The target was the ubiquitin-like domain of the Caenorhabditis elegans ubiquitin-like protein 1-ribosomal protein eS31 fusion protein.

Target sequence: MVFVKTLHRTLFLEVAANEDVLSIKQKIEAAEGIPAEEQRLCYAGRQLEDSDCGIDSEATIYVNLELLGG

Starting antibody Fv: VH: QVQLVQSGAEVKKPGASVKVSCKGSGYTLTNYDPHWVRQAPGQRLEWIGEIVPVFRSARYNQKFKGRVTLTVDISASTAYMELSSLRSEDTAVYYCAREKDKHVGLHIWGQGTLVTVSS VL: DVVMTQSPLSLPVTPGEPASISCRSSQSLVVSKDFDALNWYLQKPGQSPQLLIYGGSKRASGVPDRFSGSGSGTDFTLKISRVEAEDVGVYYCMQILQDPITFGQGTKVEIK

A model of the two together, with the target as the first chain:
């Protein structure tokens, strides 16, 4: 299970041990309506790639939709 | 060791504002998302909101929306809660709290700040 | 809002005896098979709340094993297998699934 922080709330997502980031994005889309291809997921200050897997149990992931430096 | 140290007690008149600080030590503020909770005398705990420093944005209990503002100063490792248009029913102990490693929730709590609103 | 209802609201106990506190939520708090978005806190007299149980049943670090959480969905129980004098205070359940985060009324545990 992972915790996903969005601008609006924290999602609690059940994830498999070998689940890849693309699959996680699809779960976020189902819950929040944010298209998976528009999602940028950050973990521990690093952006996750779609093919990444092995995300730690109970990790906190941020959905960062920023495309511009401030 | 992780600690949250809050600013001291405040006495305010109705209609005034109060700003309570919550300074963290032993951690980097951007890794954690402070919450604010209050407890009026003899009442249950009441969640005020959460600020997410990475987004510089906050979520509020709708009961307080319009009167409360949550902010952070990342360089000072400090979170702030400002409550405006104070009423006597805002008399309470105000707490900041945050999660501990991998656990979402209110694990580590500040010592509390008594805010008294009296006419 | 998710309403959290505790019972009893006052619980006089004898040291060495078990104690049990019930918490019910107005909505299911299930997140996954082994995780409900339900926490238990103890607020000792004059102190800040301290986390006892998270995820419905998971004991927080440093919490004695005489504390246990059980239940799932909408019905939850905190048990103290053998109450000690230091266990007095007000116990709160809290849901963290839906905004606003909400707490139960509290259960005041006292030595009789």
């Amino acid at each position: 299970m992972v915790f996903v922080k969005t601008l609006h709330r924290t999602l609690f997502l059940e994830v498999a041990a070998n689940e890849d980031v693309l699959s996680i994005k699809q779960k976020i889309e189902a819950a929040e309506g944010i298209p998976a291809e528009e999602q940028r997921l950050c973990y521990a200050g690093r952006q996750l790639e779609d093919s990444d897997c092995g995300i730690d149990s109970e990790a906190t992931i941020y959905v960062n939709l920023e495309l511009l430096g401030g | 060791q992780v600690q949250l140290v809050q600013s001291g007690a405040e006495v305010k008149k109705p209609g005034a504002s109060v700003k309570v600080s919550c300074k963290g030590s032993g951690y980097t503020l951007t890794n954690y998302d402070p919450h604010w909770v209050r407890q009026a005398p003899g009442q249950r705990l009441e969640w005020i909101g959460e600020i997410v420093p990475v987004f510089r944005s906050a979520r509020y209990n709708q009961k307080f929306k319009g009167r409360v503002t949550l902010t952070v100063d990342i360089s000072a490792s400090t979170a702030y809660m400002e409550l405006s248009s104070l009423r006597s029913e805002d008399t309470a102990v105000y707490y900041c709290a945050r999660e501990k490693d991998k656990h979402v929730g209110l694990h580590i709590w500040g010592q509390g700040t008594l805010v008294t609103v009296s006419s | 809002d998710v309403v959290m209802t505790q019972s009893p609201l006052s619980l006089p106990v004898t040291p060495g005896e078990p104690a049990s506190i019930s918490c019910r939520s107005s909505q299911s708090l299930v997140v996954s098979k082994d995780f409900d978005a339900l926490n238990w806190y103890l607020q000792k007299p004059g102190q800040s709340p301290q986390l006892l149980i998270y995820g419905g049943s998971k004991r927080a670090s440093g919490v004695p094993d005489r504390f246990s959480g059980s239940g799932s969905g909408t019905d939850f129980t905190l048990k103290i297998s053998r109450v000690e004098a230091e266990d007095v205070g007000v116990y709160y359940c809290m849901q963290i699934l839906q905004d606003p985060i909400t707490f139960g009324q509290g259960t005041k545990v006292e030595i009789k």

Nothing here was measured: every structure and every effect on binding is a computed prediction.

The first trial combined H:N31I + L:F35W (H: and L: mark the antibody's heavy and light chains, target residues have no prefix, and each chain is numbered sequentially). In this variant, predicted recognition of the target was about the same. Both mutations added hydrophobic surface, in CDR-H1 and CDR-L1, but neither design could be placed reliably on the target, leaving no contacts to interpret. The starting design remained the parent, the base for the next mutations.

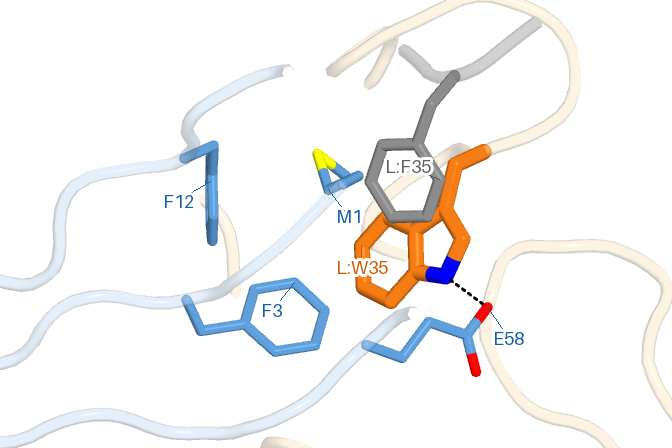
L:F35W beside target Met1, Phe3, Phe12 and Glu58, with the old side chain in gray, the new one in orange and the target residues in blue. Only one of the repeated predictions is pictured each time, with dashes for its possible hydrogen bonds; some don't hold up in repeat predictions, and the text doesn't count them.

Trial 2 brought H:V54F + L:V31A: a probable improvement. The antibody now settled into a credible pose. In CDR-H2, H:Phe54 lay against Cys42, Tyr62 and Asn64 on the target's strands, while L:Ala31 in CDR-L1 rested on Phe12. A phenyl ring can cover more of a sheet than valine, and alanine may have left room for Phe12, though their contributions could not be separated. This variant became the parent.

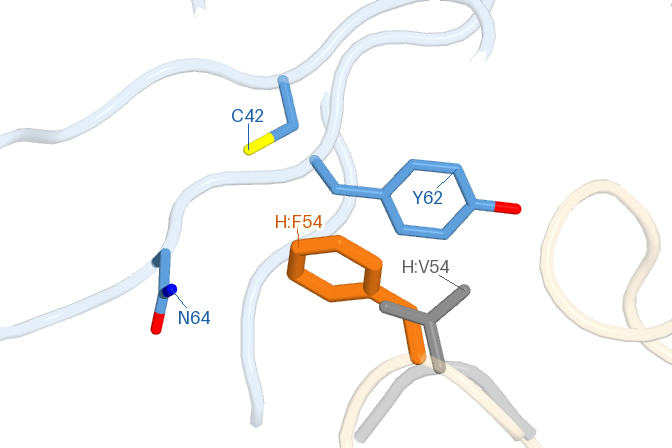
H:V54F with target Cys42, Tyr62 and Asn64.

Applied to this binder in trial 3, H:Y32H + L:F35Y was predicted to be neutral for binding. H:His32 only grazed Tyr62, like the tyrosine before it, and L:Tyr35 kept the phenylalanine's contacts with Met1, Phe3 and Phe12. Each ring apparently stood in for the old one, and losing the salt bridge from H:Lys102 to Asp56 brought no evident net cost. The parent was kept.

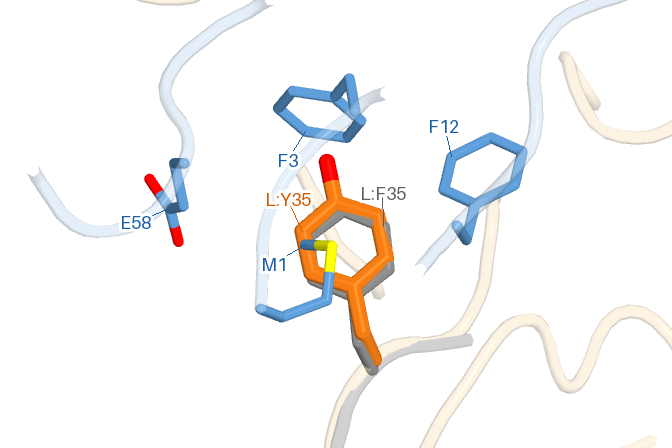
L:F35Y with target Met1, Phe3, Phe12 and Glu58.

For the H:L29F + H:F55Y + H:V104P variant in trial 4, predicted affinity fell relative to the parent. H:Tyr55 made hydrogen bonds to the backbone of Lys5 and Val63 but gave up the phenylalanine's packing against Tyr62. H:Pro104 touched Phe3 as valine had, while its neighbor H:His103 lost hold of Glu58, perhaps because proline constrained CDR-H3. Position H:29 had no lasting target contact in either form. The new hydrogen bonds did not rescue the combination, and it was dropped.

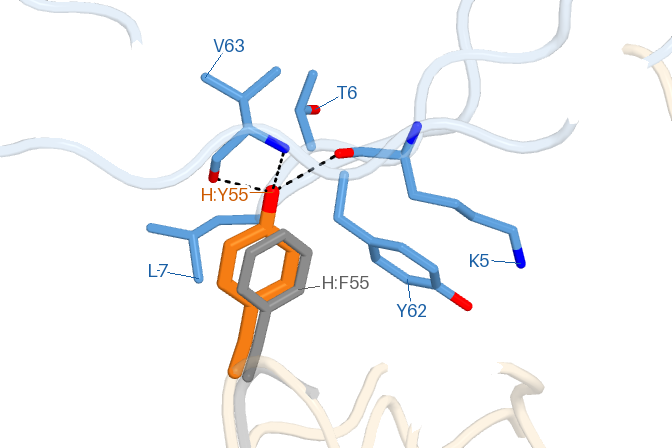
H:F55Y with target Lys5, Thr6, Leu7, Tyr62 and Val63.

With H:P34I + H:H103G + L:V30K in trial 5, the binder was expected to bind more tightly. H:His103 had packed against Glu58 and hydrogen-bonded to it, whereas H:Gly103 bonded to it backbone to backbone. H:Lys102 also settled against Glu58, and H:Glu99 gained a salt bridge to Lys5. Glycine's flexibility may have let CDR-H3 fit better, although H:Ile34 and L:Lys30, neither in steady contact with the target, could have helped indirectly. All three mutations were carried forward.

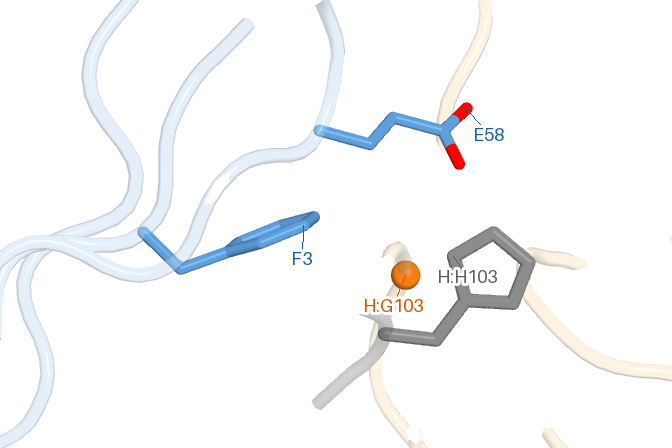
H:H103G with target Phe3 and Glu58.

In trial 6, modelled affinity after H:D33S stood above that of the parent. This CDR-H1 aspartate had formed a salt bridge with Lys5 and a hydrogen bond with Tyr62. Serine let go of Lys5 but stayed against Tyr62, bonding to it through the binder's backbone. CDR-H2 adjusted too: H:Glu50 packed against Lys5, H:Phe54 moved from Tyr62 toward Gly45 and Arg46, and H:Phe55 left Lys5 and Thr6. With H:Glu50 and H:Glu99 available to pair with Lys5, another acid was plausibly surplus, and a small neutral residue fitted better. This variant became the parent.

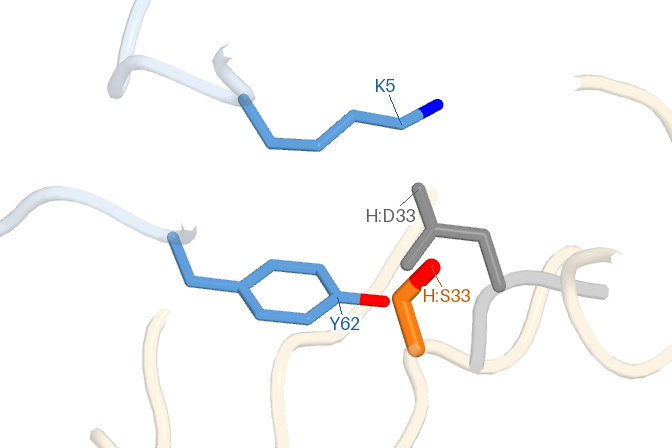
H:D33S with target Lys5 and Tyr62.

In the H:S57V + H:R59K + H:G103E variant of trial 7, predicted recognition was poorer. H:Lys59 exchanged the arginine's packing along Leu7, His8 and Arg9 for a hydrogen bond to the Thr6 backbone, while H:Val57 stayed as peripheral as serine. H:Glu103 lost the glycine's backbone bond to Glu58, and the salt bridge from L:Lys58 to Glu58 vanished too. Placing an acid beside an acidic target loop may have contributed. The parent stayed.

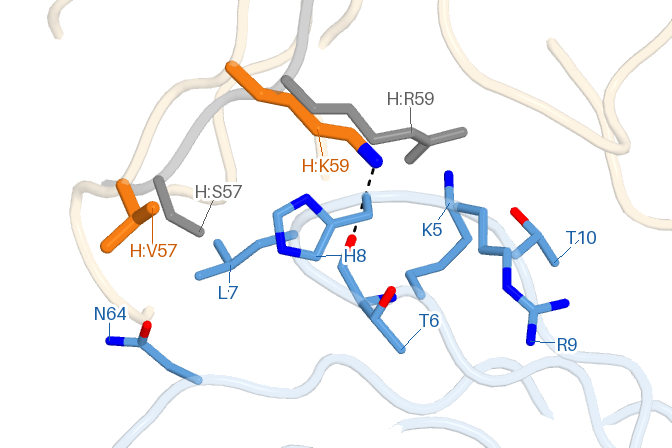
H:R59K and H:S57V with target Lys5 through Thr10 and Asn64.

Trial 8 paired H:F55Y + L:Y54H: a probable impairment. H:Tyr55 again bonded to the backbone of Lys5 and Val63, leaving Arg40, Cys42 and Asn64, which phenylalanine had covered. The hydroxyl's need for a polar partner may have drawn the ring away. Meanwhile, framework residue L:Tyr54 had hydrogen-bonded to Glu58, which the shorter histidine scarcely reached. Either loss could have mattered, and neither mutation was kept.

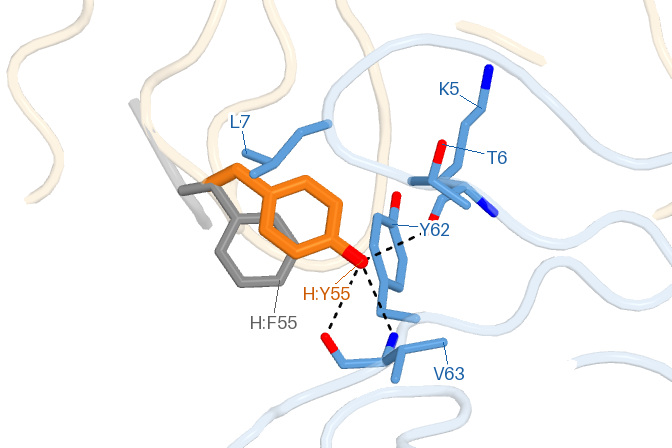
H:F55Y with target Lys5, Thr6, Leu7, Tyr62 and Val63, the parent overlaid on the new pose.

Applied in trial 9, H:N31Y + H:F55V + H:E99L was predicted to be highly detrimental to binding. H:Tyr31 lay against Cys42 and Gly45 but lacked the asparagine's hydrogen bond to the Gly45 backbone. H:Val55 reached only Leu7 and Asn64 in place of the ring's broad patch, and uncharged H:Leu99 could not keep the salt bridge to Lys5. Polar and packing losses probably added up, and the variant was discarded.

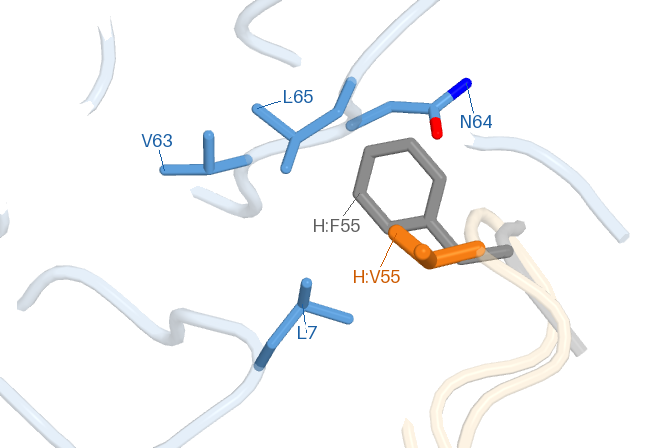
H:F55V with target Leu7, Val63, Asn64 and Leu65, the parent overlaid on the new pose.

For the H:S33I + H:R59N variant in trial 10, computed affinity fell sharply. In the parent, H:Ser33 sat against Tyr62 and H:Arg59 lay along Leu7, His8 and Arg9. Branched isoleucine may have crowded the first site, and asparagine may have been too short for the second, but the variant had no reliable pose in which to check either idea. The parent was retained.

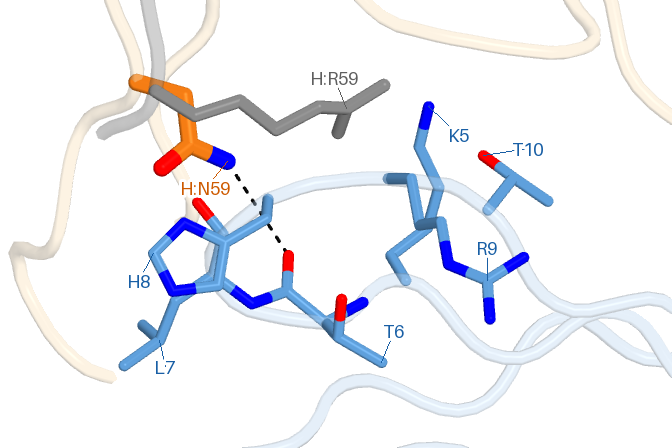
H:R59N with target Lys5 through Thr10.

With L:Y54N + L:I96W in trial 11, the binder was expected to bind far less tightly. In CDR-L3, L:Trp96 packed against Phe3 and Phe12, where isoleucine had only skimmed the surface. However, L:Asn54 lost the tyrosine's hydrogen bond to Glu58, H:Asn31 lost its bond to Gly45, and H:Arg59 came away from His8 and Arg9. The bulky indole may have won its contacts by disturbing the fit elsewhere. Both mutations were set aside.

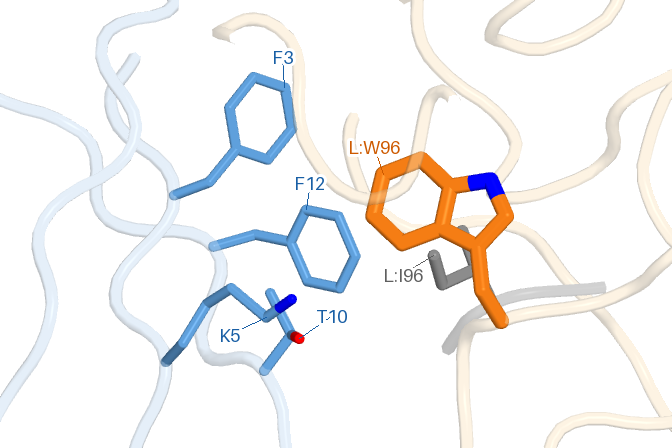
L:I96W with target Phe3, Lys5, Thr10 and Phe12.

In trial 12, predicted affinity after H:S57V + H:K102H + L:F35W stood below that of the parent. H:Val57 gained packing against Leu7, and L:Trp35 reached Glu58 while staying on Phe3 and Phe12. Against that, H:His102 offered Asp56 a hydrogen bond in place of lysine's salt bridge, and L:Tyr54 lost its bond to Glu58. A mostly neutral histidine probably suited this acidic loop less well, though it was not tested alone. The parent stayed.

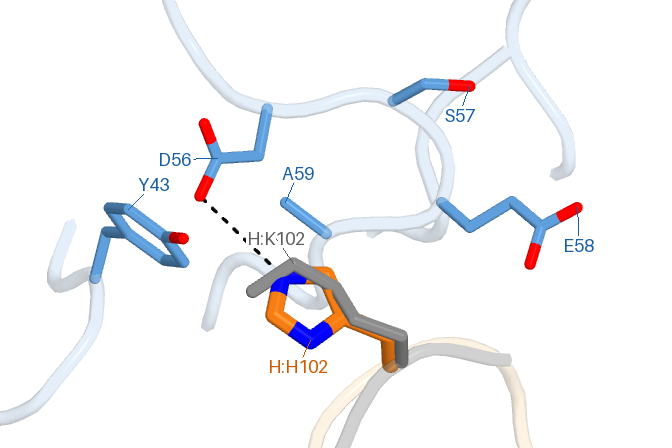
H:K102H with target Tyr43 and Asp56 through Ala59.

In the H:E50R + H:R59K + L:Y54I variant of trial 13, predicted recognition was much poorer. No dependable pose emerged, so only the parent's contacts offered clues. H:Glu50 had formed a salt bridge with Lys5, which arginine would tend to repel. Isoleucine could not replace the hydrogen bond from L:Tyr54 to Glu58, and the packing of H:Arg59 was also at stake. None of the mutations was kept.

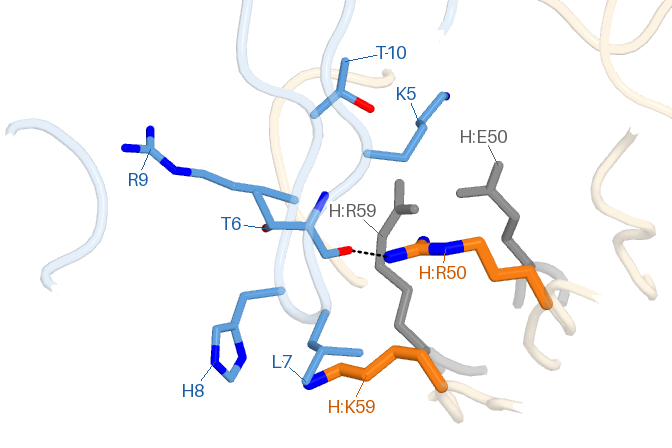
H:R59K and H:E50R with target Lys5 through Thr10.

Trial 14 tested H:E50Y alone: a probable impairment. Glutamate had both packed against Lys5 and paired with its charge, whereas tyrosine merely brushed Lys5 and Thr6. H:Glu99 also lost its packing against that lysine. In line with the arginine variant, this suggested that a negative charge mattered at H:50, and the glutamate was retained.

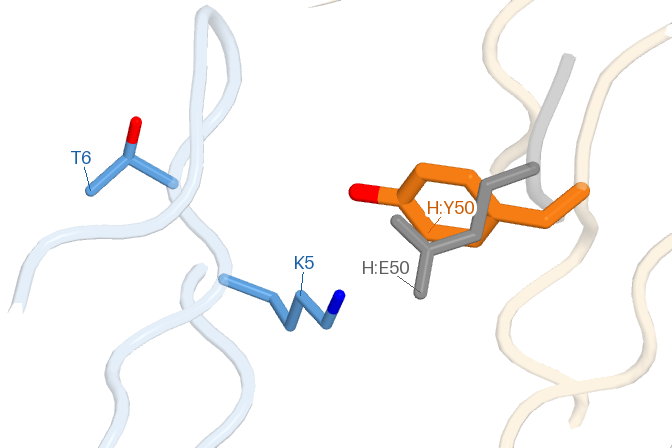
H:E50Y with target Lys5 and Thr6.

Applied in trial 15, H:V52E + L:K58H was predicted to be severely detrimental to binding. H:Glu52 still lay against Tyr62, but it put a charge where valine had made a nonpolar contact, probably at a cost in shedding water. In CDR-L2, L:His58 lost the lysine's salt bridge to target Glu58 and found no steady replacement. The two effects could not be separated, and the pair was dropped.

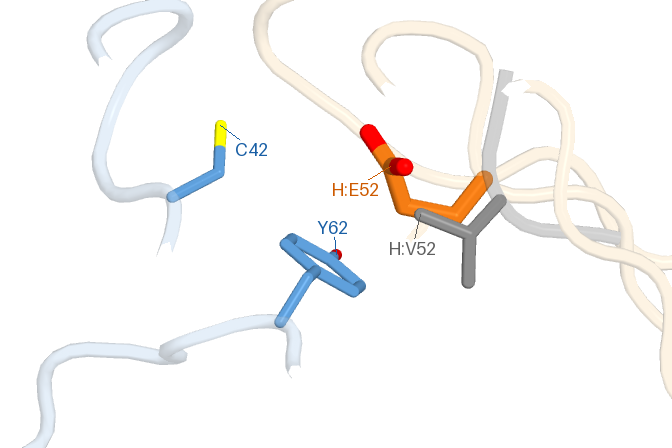
H:V52E with target Cys42 and Tyr62.

For the H:F55M variant in trial 16, modelled affinity fell steeply. Phenylalanine had spanned Arg40, Cys42, Tyr62, Val63 and Asn64, but methionine kept only Val63 of these and turned toward Thr6 and Leu7. H:Asn31 lost its hydrogen bond to Gly45, and packing was lost at H:Ser33 and H:Glu50. Hydrophobicity alone seemed insufficient here, and the flat, rigid ring probably helped seat the neighboring residues too. The mutation was rejected.

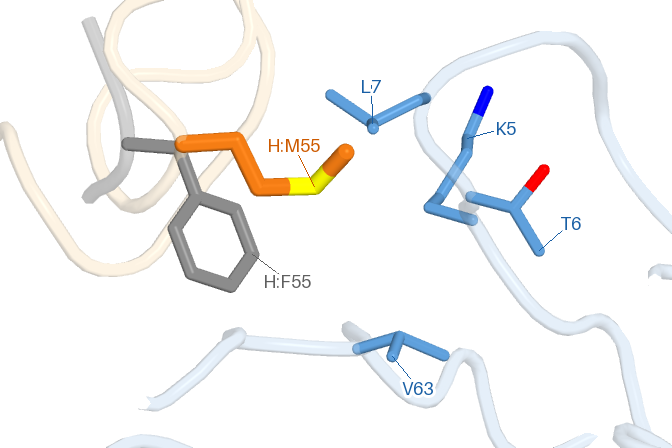
H:F55M with target Lys5, Thr6, Leu7 and Val63, the parent overlaid on the new pose.

The best design overall came from trial 6 and carried H:D33S + H:P34I + H:V54F + H:H103G + L:V30K + L:V31A. It was predicted to bind far better than the starting antibody, with moderate confidence in its modelled interface.

Final design: VH: QVQLVQSGAEVKKPGASVKVSCKGSGYTLTNYSIHWVRQAPGQRLEWIGEIVPFFRSARYNQKFKGRVTLTVDISASTAYMELSSLRSEDTAVYYCAREKDKGVGLHIWGQGTLVTVSS VL: DVVMTQSPLSLPVTPGEPASISCRSSQSLKASKDFDALNWYLQKPGQSPQLLIYGGSKRASGVPDRFSGSGSGTDFTLKISRVEAEDVGVYYCMQILQDPITFGQGTKVEIK

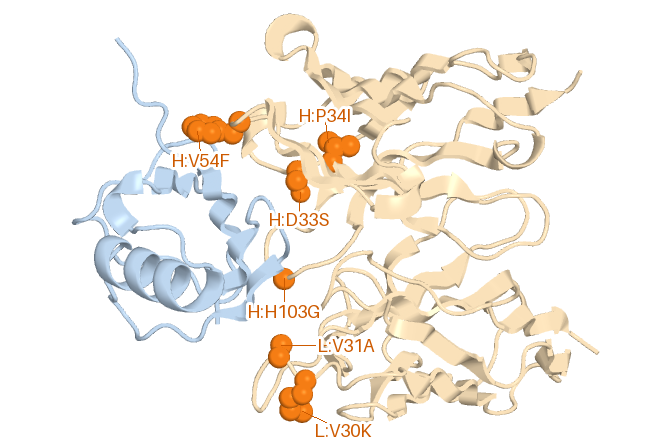
The whole final complex, with the target in pale blue, the binder in pale orange and the side chains that differ from the start as orange spheres.

Against this target, the predictions favored nonpolar packing on the sheet, with matched charges around it. Phenylalanines at H:54 and H:55 covered the region around Cys42, with the firmest evidence for H:Phe55, while small, uncharged H:Ser33 and H:Val52 sat against Tyr62. Lys5 was best served by glutamates at H:50 and H:99. The acidic Asp56 and Glu58 loop was matched by H:Lys102, L:Lys58, L:Tyr54 and the backbone of H:Gly103, though these were only ever changed alongside other positions. H:Val104, L:Ala31, L:Phe35, L:Ala37 and L:Leu97 gave nonpolar cover to the patch formed by Phe3 and Phe12.

The predictions argued against replacing H:Phe55, even with tyrosine or methionine, and against removing the charged partners of Lys5, Asp56 or Glu58 found in the final design. Combinations that put bulk at H:33, put an acid at H:52 or H:103, or replaced H:Arg59 or L:Tyr54 also fared poorly. An extra hydrogen bond or a larger ring was no guarantee of tighter predicted binding when established contacts were lost along the way.